Researcher: The target is a DUF2442 domain-containing protein from unclassified Gammaproteobacteria: MIAKVQDLKISASHEGIAEVLLTIKHDNGGLTQVPLDYFAITSLMESCQVESIEGIVGTEWDKVRDAIESSHNR

The starting antibody Fv, numbered sequentially along each chain, is: VH: QVQLVQSGAEVKKPGASVKVSCKASGYTFTRYNMSWVRQAPGQGLEWMGVIWYGGVTNYAQKLQGRVTMTTDTSTSTAYMELRSLRSDDTAVYYCARFGWFDSPVWGQGTTVTVSS VL: DIQMTQSPSSLSASVGDRVTITCRASEDVSIDLSWYQQKPGKAPKLLIYAADKLATGVPSRFSGSGSGTDFTLTISSLQPEDFATYYCQQLFPLFTFGQGTKLEIK

The predicted pose of the binder on its target:
Amino acid sequence: MIAKVQDLKISASHEGIAEVLLTIKHDNGGLTQVPLDYFAITSLMESCQVESIEGIVGTEWDKVRDAIESSHNR
Amino acid sequence: QVQLVQSGAEVKKPGASVKVSCKASGYTFTRYNMSWVRQAPGQGLEWMGVIWYGGVTNYAQKLQGRVTMTTDTSTSTAYMELRSLRSDDTAVYYCARFGWFDSPVWGQGTTVTVSS
Amino acid sequence: DIQMTQSPSSLSASVGDRVTITCRASEDVSIDLSWYQQKPGKAPKLLIYAADKLATGVPSRFSGSGSGTDFTLTISSLQPEDFATYYCQQLFPLFTFGQGTKLEIK
């Protein structure tokens, strides 16, 4: 089973732009922290078809990776 | 063009600390993460950790407690500090920008020699 | 941390041989695996990304396969310039490397 989003923390940057810190849970129980900027958050929510960021809990890493990669082109 | 240019070679004694810099150019520094990788003489590549934009870090478990990675976004520069140096920390230290579908970018390497 | 185990640690082969190197991840890493070639004194060079995609400028004799935990790098007809050490790297989302496979020419 591919690693999934276990939890998230929402914050605003000093410029007022939302940022999200994901906690990714690995099969061995290890935790990795991955931040998403505004563009990555937007892309991930669209691919998951959710209207609130909390809806990305349980998302597999593949969608998170794709969102990060798409944000690099903006 | 994307470039990563690292600081020069270091010679240190056991118990000291070293801080290596990595200046990035040719891309939007704040959109990408940066990894540090080292290679001891005759040995394999060892990933040390990653720093993401916003200062989020993930360190290799072996190095947790001895390594600190930081960035200065105003100068597009990443830093790696390794403390309590031992002789087996002698290695070439690389900064590298890894992507899943992008070509990686490597710095030129910084030789750190730890000798008594 | 995800452990990446390569096999074999070293091998000797002749020009023209088909060479296979394997990499096993300690957990499912999907397709997030790259293969690198490194020659002495040089930074590693990307060969394969996303498990099976050939990097730009890499000869077609190199190929990758696998997903999940088991991955293979194949060189279909070994050339003299292929003498090097090869590494797998997982990108999930830590970036750990296998221990390397040294390919020597007989």
């Amino acid at each position: 089973m591919i690693a999934k989003v276990q939890d998230l923390k929402i914050s605003a940057s000093h410029e007022g732009i939302a940022e999200v810190l994901l906690t990714i849970k690995h099969d061995n129980g290890g935790l990795t922290q991955v931040p998403l900027d505004y563009f990555a958050i937007t892309s991930l929510m669209e691919s998951c078809q959710v209207e609130s960021i909390e809806g990305i809990v349980g998302t597999e890493w593949d969608k998170v990776r794709d969102a990060i990669e798409s944000s690099h082109n903006r | 063009q994307v470039q990563l240019v690292q600081s020069g070679a270091e010679v240190k004694k056991p118990g000291a600390s070293v801080k290596v810099s990595c200046k990035a150019s040719g891309y939007t520094f704040t959109r990408y993460n940066m990894s540090w990788v080292r290679q001891a003489p005759g040995q394999g590549l060892e990933w040390m950790g990653v720093i993401w934009y916003g200062g989020v870090t993930n360190y290799a478990q072996k190095l947790q407690g001895r390594v600190t990675m930081t960035t200065d976004t105003s100068t597009s520069t990443a830093y790696m500090e390794l403390r309590s140096l031992r002789s087996d920390d002698t290695a070439v230290y690389y900064c590298a920008r890894f992507g899943w579908f992008d070509s990686p970018v490597w710095g030129q390497g910084t030789t750190v020699t730890v000798s008594s | 941390d995800i452990q990446m185990t390569q096999s074999p640690s070293s091998l000797s082969a002749s020009v023209g041989d088909r060479v296979t190197i394997t990499c096993r991840a300690s957990e499912d890493v999907s397709i997030d695996l790259s293969w690198y070639q490194q020659k002495p004194g040089k930074a590693p060079k990307l060969l394969i990304y996303a498990a099976d995609k050939l990097a730009t400028g890499v000869p077609s004799r190199f190929s990758g396969s696998g997903s999940g935990t088991d991955f293979t790098l194949t060189i279909s007809s070994l050339q003299p310039e292929d003498f090097a050490t090869y590494y797998c790297q997982q990108l999930f989302p830590l970036f750990t490397f296998g221990q390397g496979t040294k390919l020597e020419i007989k």

Modeller: Every structure and binding outcome here is predicted, not measured.

Researcher: The first design is H:Tyr32Arg/L:Asp28Glu, with H: and L: marking the binder's heavy and light chains and target residues left unprefixed. The old residues touch His72 and Met1, respectively. Does this weaken or strengthen association?

Modeller: Neither, by prediction, so the starting design stays as the parent. H:Arg32 hydrogen-bonds to His72 and L:Glu28 to the Met1 backbone. The glutamate's proximity to Asp27 and a lost bond from the H:Arg31 backbone to His72 may offset that.

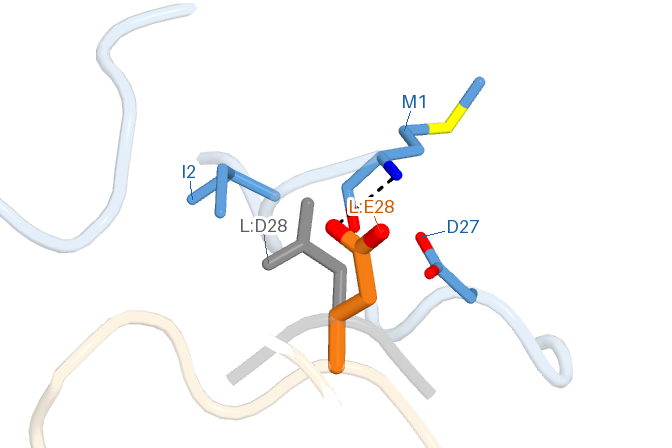
L:Asp28Glu near Met1, Ile2 and Asp27, with the old side chain gray, the new orange and target residues blue. Dashes in these pictures mark polar contacts in a single prediction; the discussion ignores those that don't recur across predictions.

Researcher: H:Tyr32Gly/H:Tyr53Glu removes the ring against His72 and another that lies along Pro35 to Asp37, bonding to their backbone. Is this a gain of affinity?

Modeller: No, predicted affinity falls sharply. Glycine leaves His72 uncovered, and glutamate probably trades packing and hydrogen bonds for repulsion from Asp37.

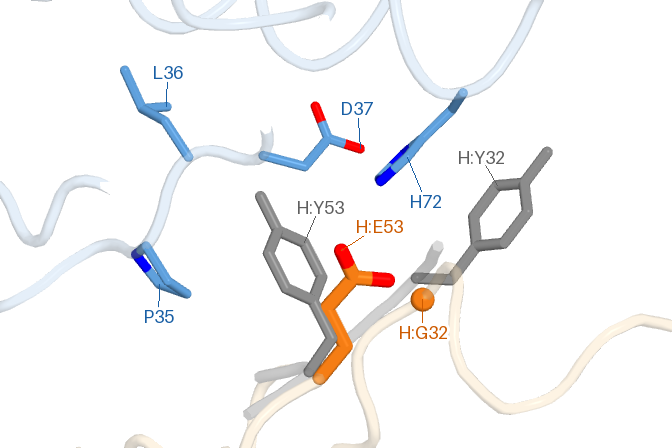
H:Tyr32Gly/H:Tyr53Glu with Pro35, Leu36, Asp37 and His72.

Researcher: In H:Val56Tyr/H:Gly99Ser, the old valine rests against Leu21, Gln33 and Pro35, while the glycine grazes Glu69. Should this count as a gain of binding?

Modeller: Yes, it gains predicted binding and becomes the parent. H:Tyr56 keeps those contacts and hydrogen-bonds to Gln33. H:Ser99 still only grazes Glu69, but the H:Phe101 backbone now bonds to that residue, so either mutation could contribute.

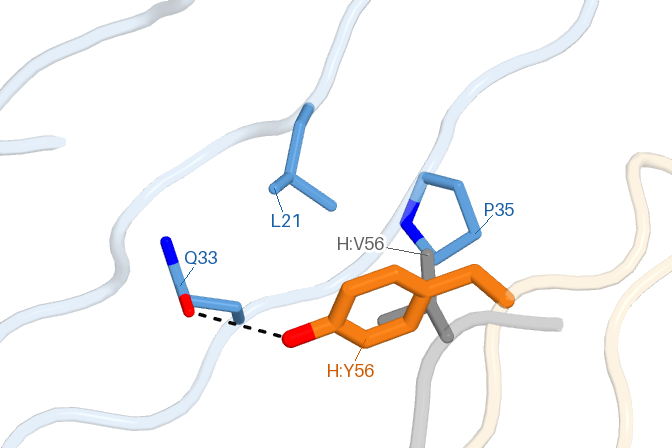
H:Val56Tyr with Leu21, Gln33 and Pro35.

Researcher: H:Arg31Asp/H:Tyr32Ile replaces an arginine that pairs with Asp37 and contacts Phe39, Ser71 and His72, plus the ring against His72. Better, worse or tie?

Modeller: Far worse, as modelled. Neither new residue holds a contact, and H:Tyr53 loses Pro35 and Leu36. Reversing a charge that complements Asp37 probably contributes.

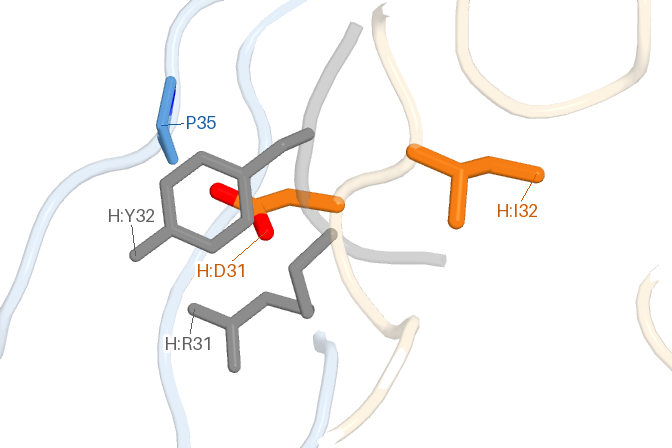
H:Arg31Asp/H:Tyr32Ile near Pro35, with the parent overlaid on the new pose.

Researcher: H:Tyr53Val/H:Tyr56Asp removes the rings covering Leu21, Gln33 and Pro35 to Asp37. How does it compare with the parent?

Modeller: It is predicted to bind far worse, with no reliable placement on the target. New contacts cannot be read, though aspartate seems ill suited to nonpolar Leu21 and Pro35.

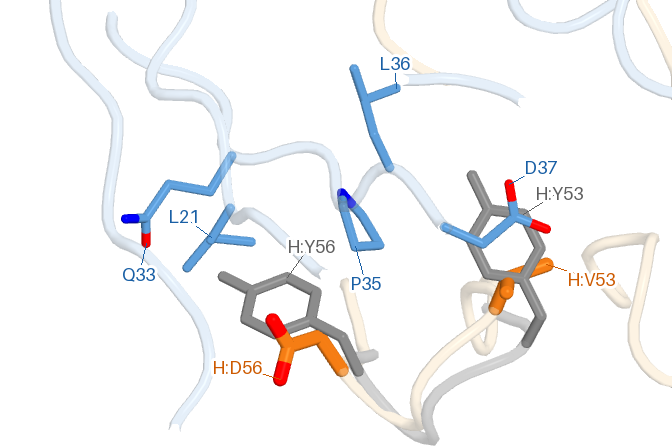
H:Tyr53Val/H:Tyr56Asp overlaid on the parent's pose, with Leu21, Gln33 and Pro35 to Asp37.

Researcher: H:Tyr32Ser/H:Ser99Asn changes the ring against His72 and the serine grazing Glu69. Does it retain, exceed or fall short of the parent's binding?

Modeller: It falls short in the prediction. H:Ser32 only brushes His72, and H:Asn99 brushes Glu69 and His72. H:Arg31 loses Asp37, Phe39 and Ser71, suggesting that the tyrosine may help position its neighbour.

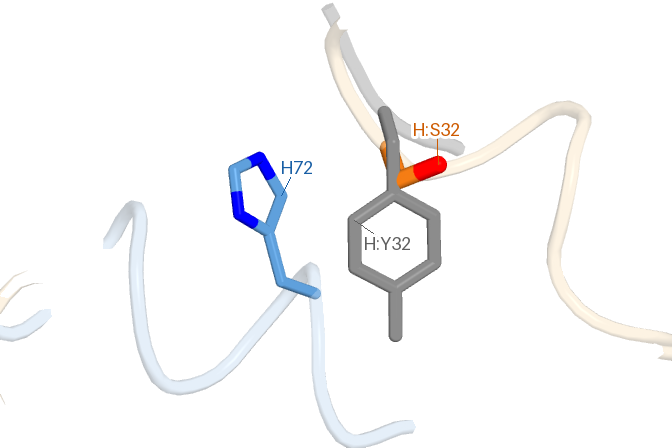
H:Tyr32Ser with His72.

Researcher: In L:Asp32Glu/L:Leu94Asn, the old aspartate bonds to Trp61 and pairs with Arg65 near Asp62, while the leucine touches Thr32. Is association weakened or strengthened?

Modeller: The computed association is greatly weakened. Glutamate keeps the salt bridge but loses the Trp61 bond, and asparagine makes no lasting contact. Losing nonpolar contact with Thr32 may matter, but the effects cannot be separated.

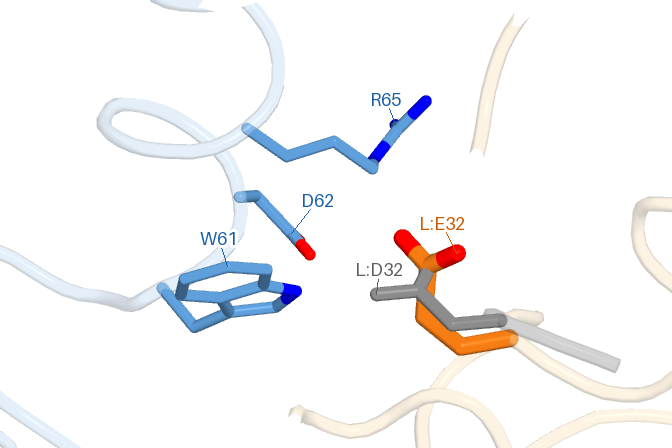
L:Asp32Glu with Trp61, Asp62 and Arg65.

Researcher: H:Asn58Met/L:Ser30Asn replaces residues that hydrogen-bond to the Gln33 backbone and Asp62, respectively. Does affinity improve?

Modeller: No, expected affinity drops steeply, and the bound arrangement is uncertain. Methionine cannot reproduce the amide's hydrogen bonding, and asparagine may fit poorly in serine's place.

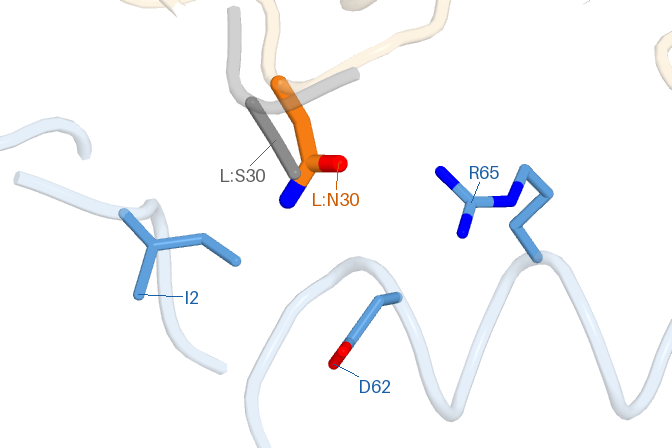
L:Ser30Asn with Ile2, Asp62 and Arg65.

Researcher: L:Glu27Thr/L:Asp32Gln removes one acid bonded to His26 and Asn28 and another engaging Trp61 and Arg65. Is this a gain-of-binding variant?

Modeller: No, it loses much of its predicted binding and has no dependable pose. Giving up the Arg65 salt bridge is a plausible cause.

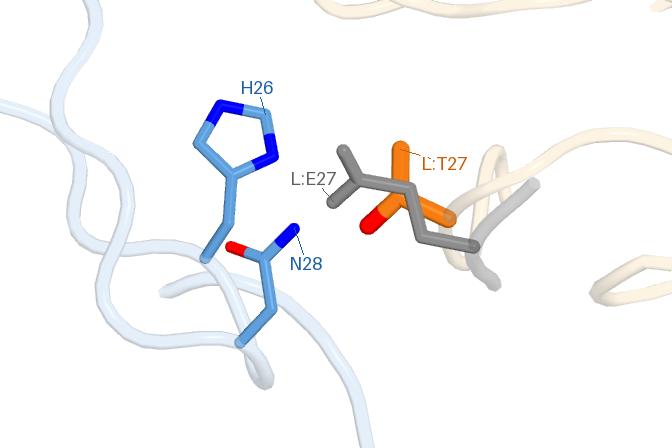
L:Glu27Thr overlaid on the parent's pose, with His26 and Asn28.

Researcher: H:Tyr53Phe/L:Glu27Lys removes the hydroxyl bonded to the Pro35 backbone and reverses the charge beside His26 and Asn28. Would you tag it better, worse or tie?

Modeller: Worse, by prediction. Phenylalanine lies against Glu19 and Pro35 to Asp37, and lysine against His26, but neither hydrogen-bonds to the target. Packing alone apparently does not compensate.

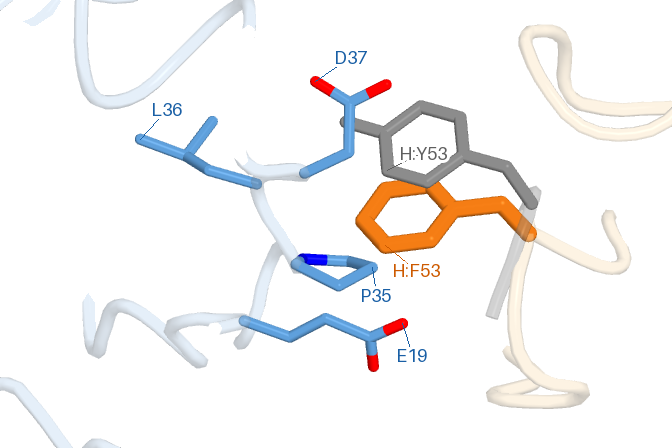
H:Tyr53Phe with Glu19, Pro35, Leu36 and Asp37.

Researcher: L:Phe92His changes a ring resting against Ala3 and Trp61. How does binding compare with the parent's?

Modeller: It is predicted to bind better and is carried forward. Histidine keeps Trp61, touches Ile2 and hydrogen-bonds to the Ala3 backbone, although L:Asp32 loses its Trp61 bond. A polar ring probably suits this site because it can both pack and satisfy a backbone group.

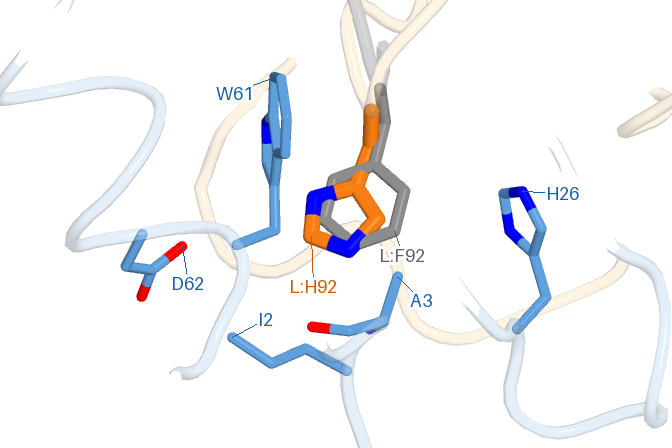
L:Phe92His with Ile2, Ala3, His26, Trp61 and Asp62.

Researcher: H:Tyr32Val/H:Tyr53Val shrinks the residues against His72 and Pro35 to Asp37. Does it match, exceed or fall short of this parent?

Modeller: Modelled binding falls short. H:Val32 still meets His72, but H:Val53 only skims Glu19, and H:Arg31 loses Asp37 and Phe39. The weaker hold around Asp37 is a likely reason.

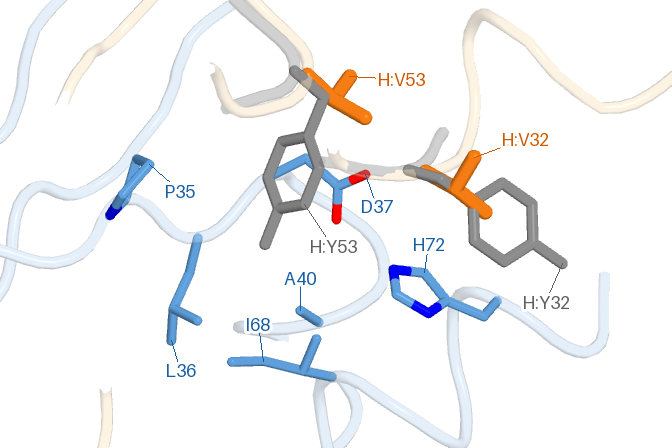
H:Tyr32Val/H:Tyr53Val with Pro35 to Asp37, Ala40, Ile68 and His72.

Researcher: H:Tyr53Asn/H:Phe101Tyr changes that tyrosine along Pro35 to Asp37 and a ring against Arg65 and Glu69. Does it weaken or strengthen association?

Modeller: It strengthens predicted association and becomes the parent. H:Asn53 hydrogen-bonds to Asp37, and H:Gly54 bonds backbone to backbone with His14, though H:Arg31 loses its salt bridge. H:Tyr101 keeps its packing and bonds to Arg65, Asp66 and, through its backbone, Glu69. New polar contacts at either site could explain the gain.

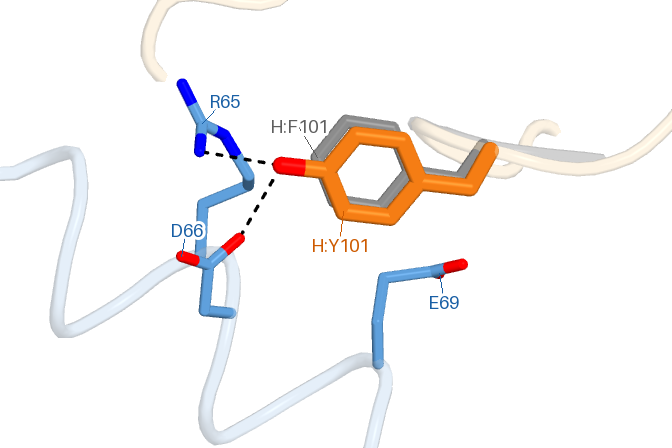
H:Phe101Tyr with Arg65, Asp66 and Glu69.

Researcher: L:Glu27Asp shortens an acid now bonded to Asn28. Is it a gain-of-affinity mutation?

Modeller: No, computed affinity is about unchanged, so the parent stays. The aspartate bonds to the backbone of the target's Asp27 and Asn28, perhaps offset by repulsion from Asp27.

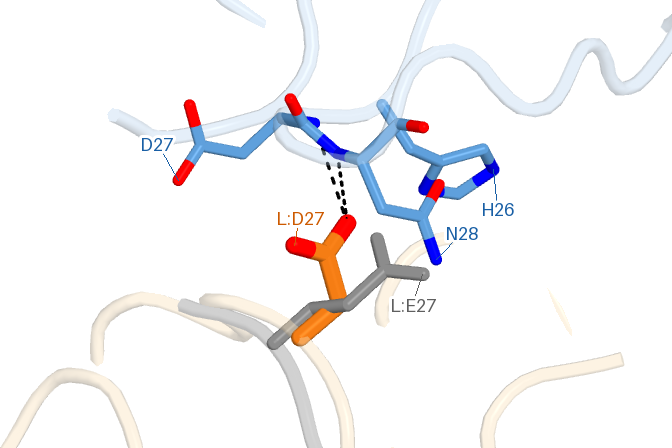
L:Glu27Asp with the target's His26, Asp27 and Asn28.

Researcher: H:Tyr101Phe/L:His92Phe reverts the rings that hydrogen-bond to Arg65 and Asp66 and to Ala3, respectively. Should it be considered a gain of binding?

Modeller: No, it loses predicted binding. Both phenylalanines still pack, and L:Asp32 regains Trp61, but the rings' hydrogen bonds vanish. That supports polar rings here without isolating the contribution of H:Tyr101.

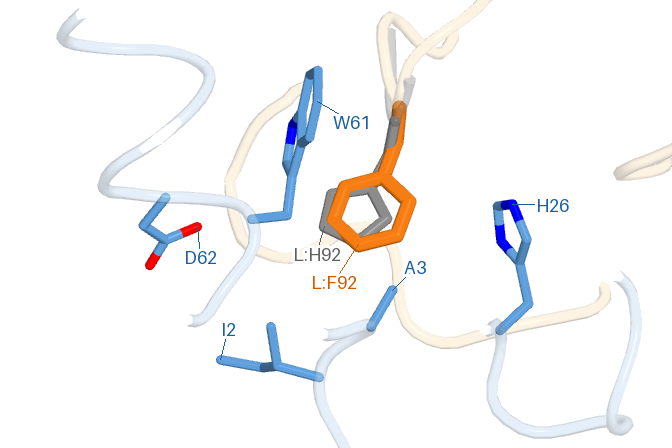
L:His92Phe with Ile2, Ala3, His26, Trp61 and Asp62.

Researcher: L:Leu91Ile alters a residue in only glancing contact with Trp61. Better, worse or tie?

Modeller: Worse, as predicted. Isoleucine touches Trp61 just as lightly, so the contacts do not explain the loss.

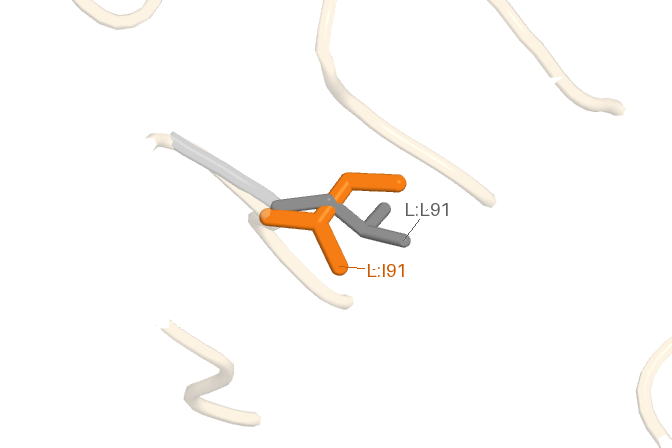
L:Leu91Ile, with no target residue near enough to draw.

Researcher: Which design is best overall?

Modeller: H:Tyr53Asn/H:Val56Tyr/H:Gly99Ser/H:Phe101Tyr/L:Phe92His has a confidently modelled interface and is predicted to bind far better than the start: VH: QVQLVQSGAEVKKPGASVKVSCKASGYTFTRYNMSWVRQAPGQGLEWMGVIWNGGYTNYAQKLQGRVTMTTDTSTSTAYMELRSLRSDDTAVYYCARFSWYDSPVWGQGTTVTVSS VL: DIQMTQSPSSLSASVGDRVTITCRASEDVSIDLSWYQQKPGKAPKLLIYAADKLATGVPSRFSGSGSGTDFTLTISSLQPEDFATYYCQQLHPLFTFGQGTKLEIK

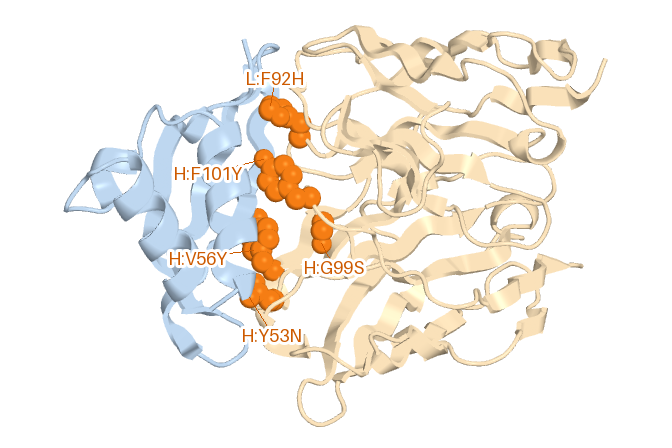
The final complex, with the target pale blue, the binder pale orange and mutated side chains as orange spheres.

Researcher: What does this target want from a binder?

Modeller: The predictions favor rings that both pack and hydrogen-bond: H:Tyr56 at Leu21, Gln33 and Pro35, H:Tyr101 at Arg65, Asp66 and Glu69, and L:His92 at Ile2, Ala3 and Trp61. Only the histidine's benefit is isolated. H:Trp52, H:Trp100 and L:Pro93, never varied, supply further packing around Val34 and Trp61.

Around these, they favor hydrogen-bonding side chains at H:53, H:58 and L:30, arginine at H:31, tyrosine or arginine at H:32 against His72, either acid at L:27, aspartate at L:32 facing Arg65, and leucines at L:91 and L:94. They disfavor acids at H:31, H:53 and H:56, small residues at H:32, and purely nonpolar replacements for hydrogen-bonding groups, though most of this evidence comes from paired mutations.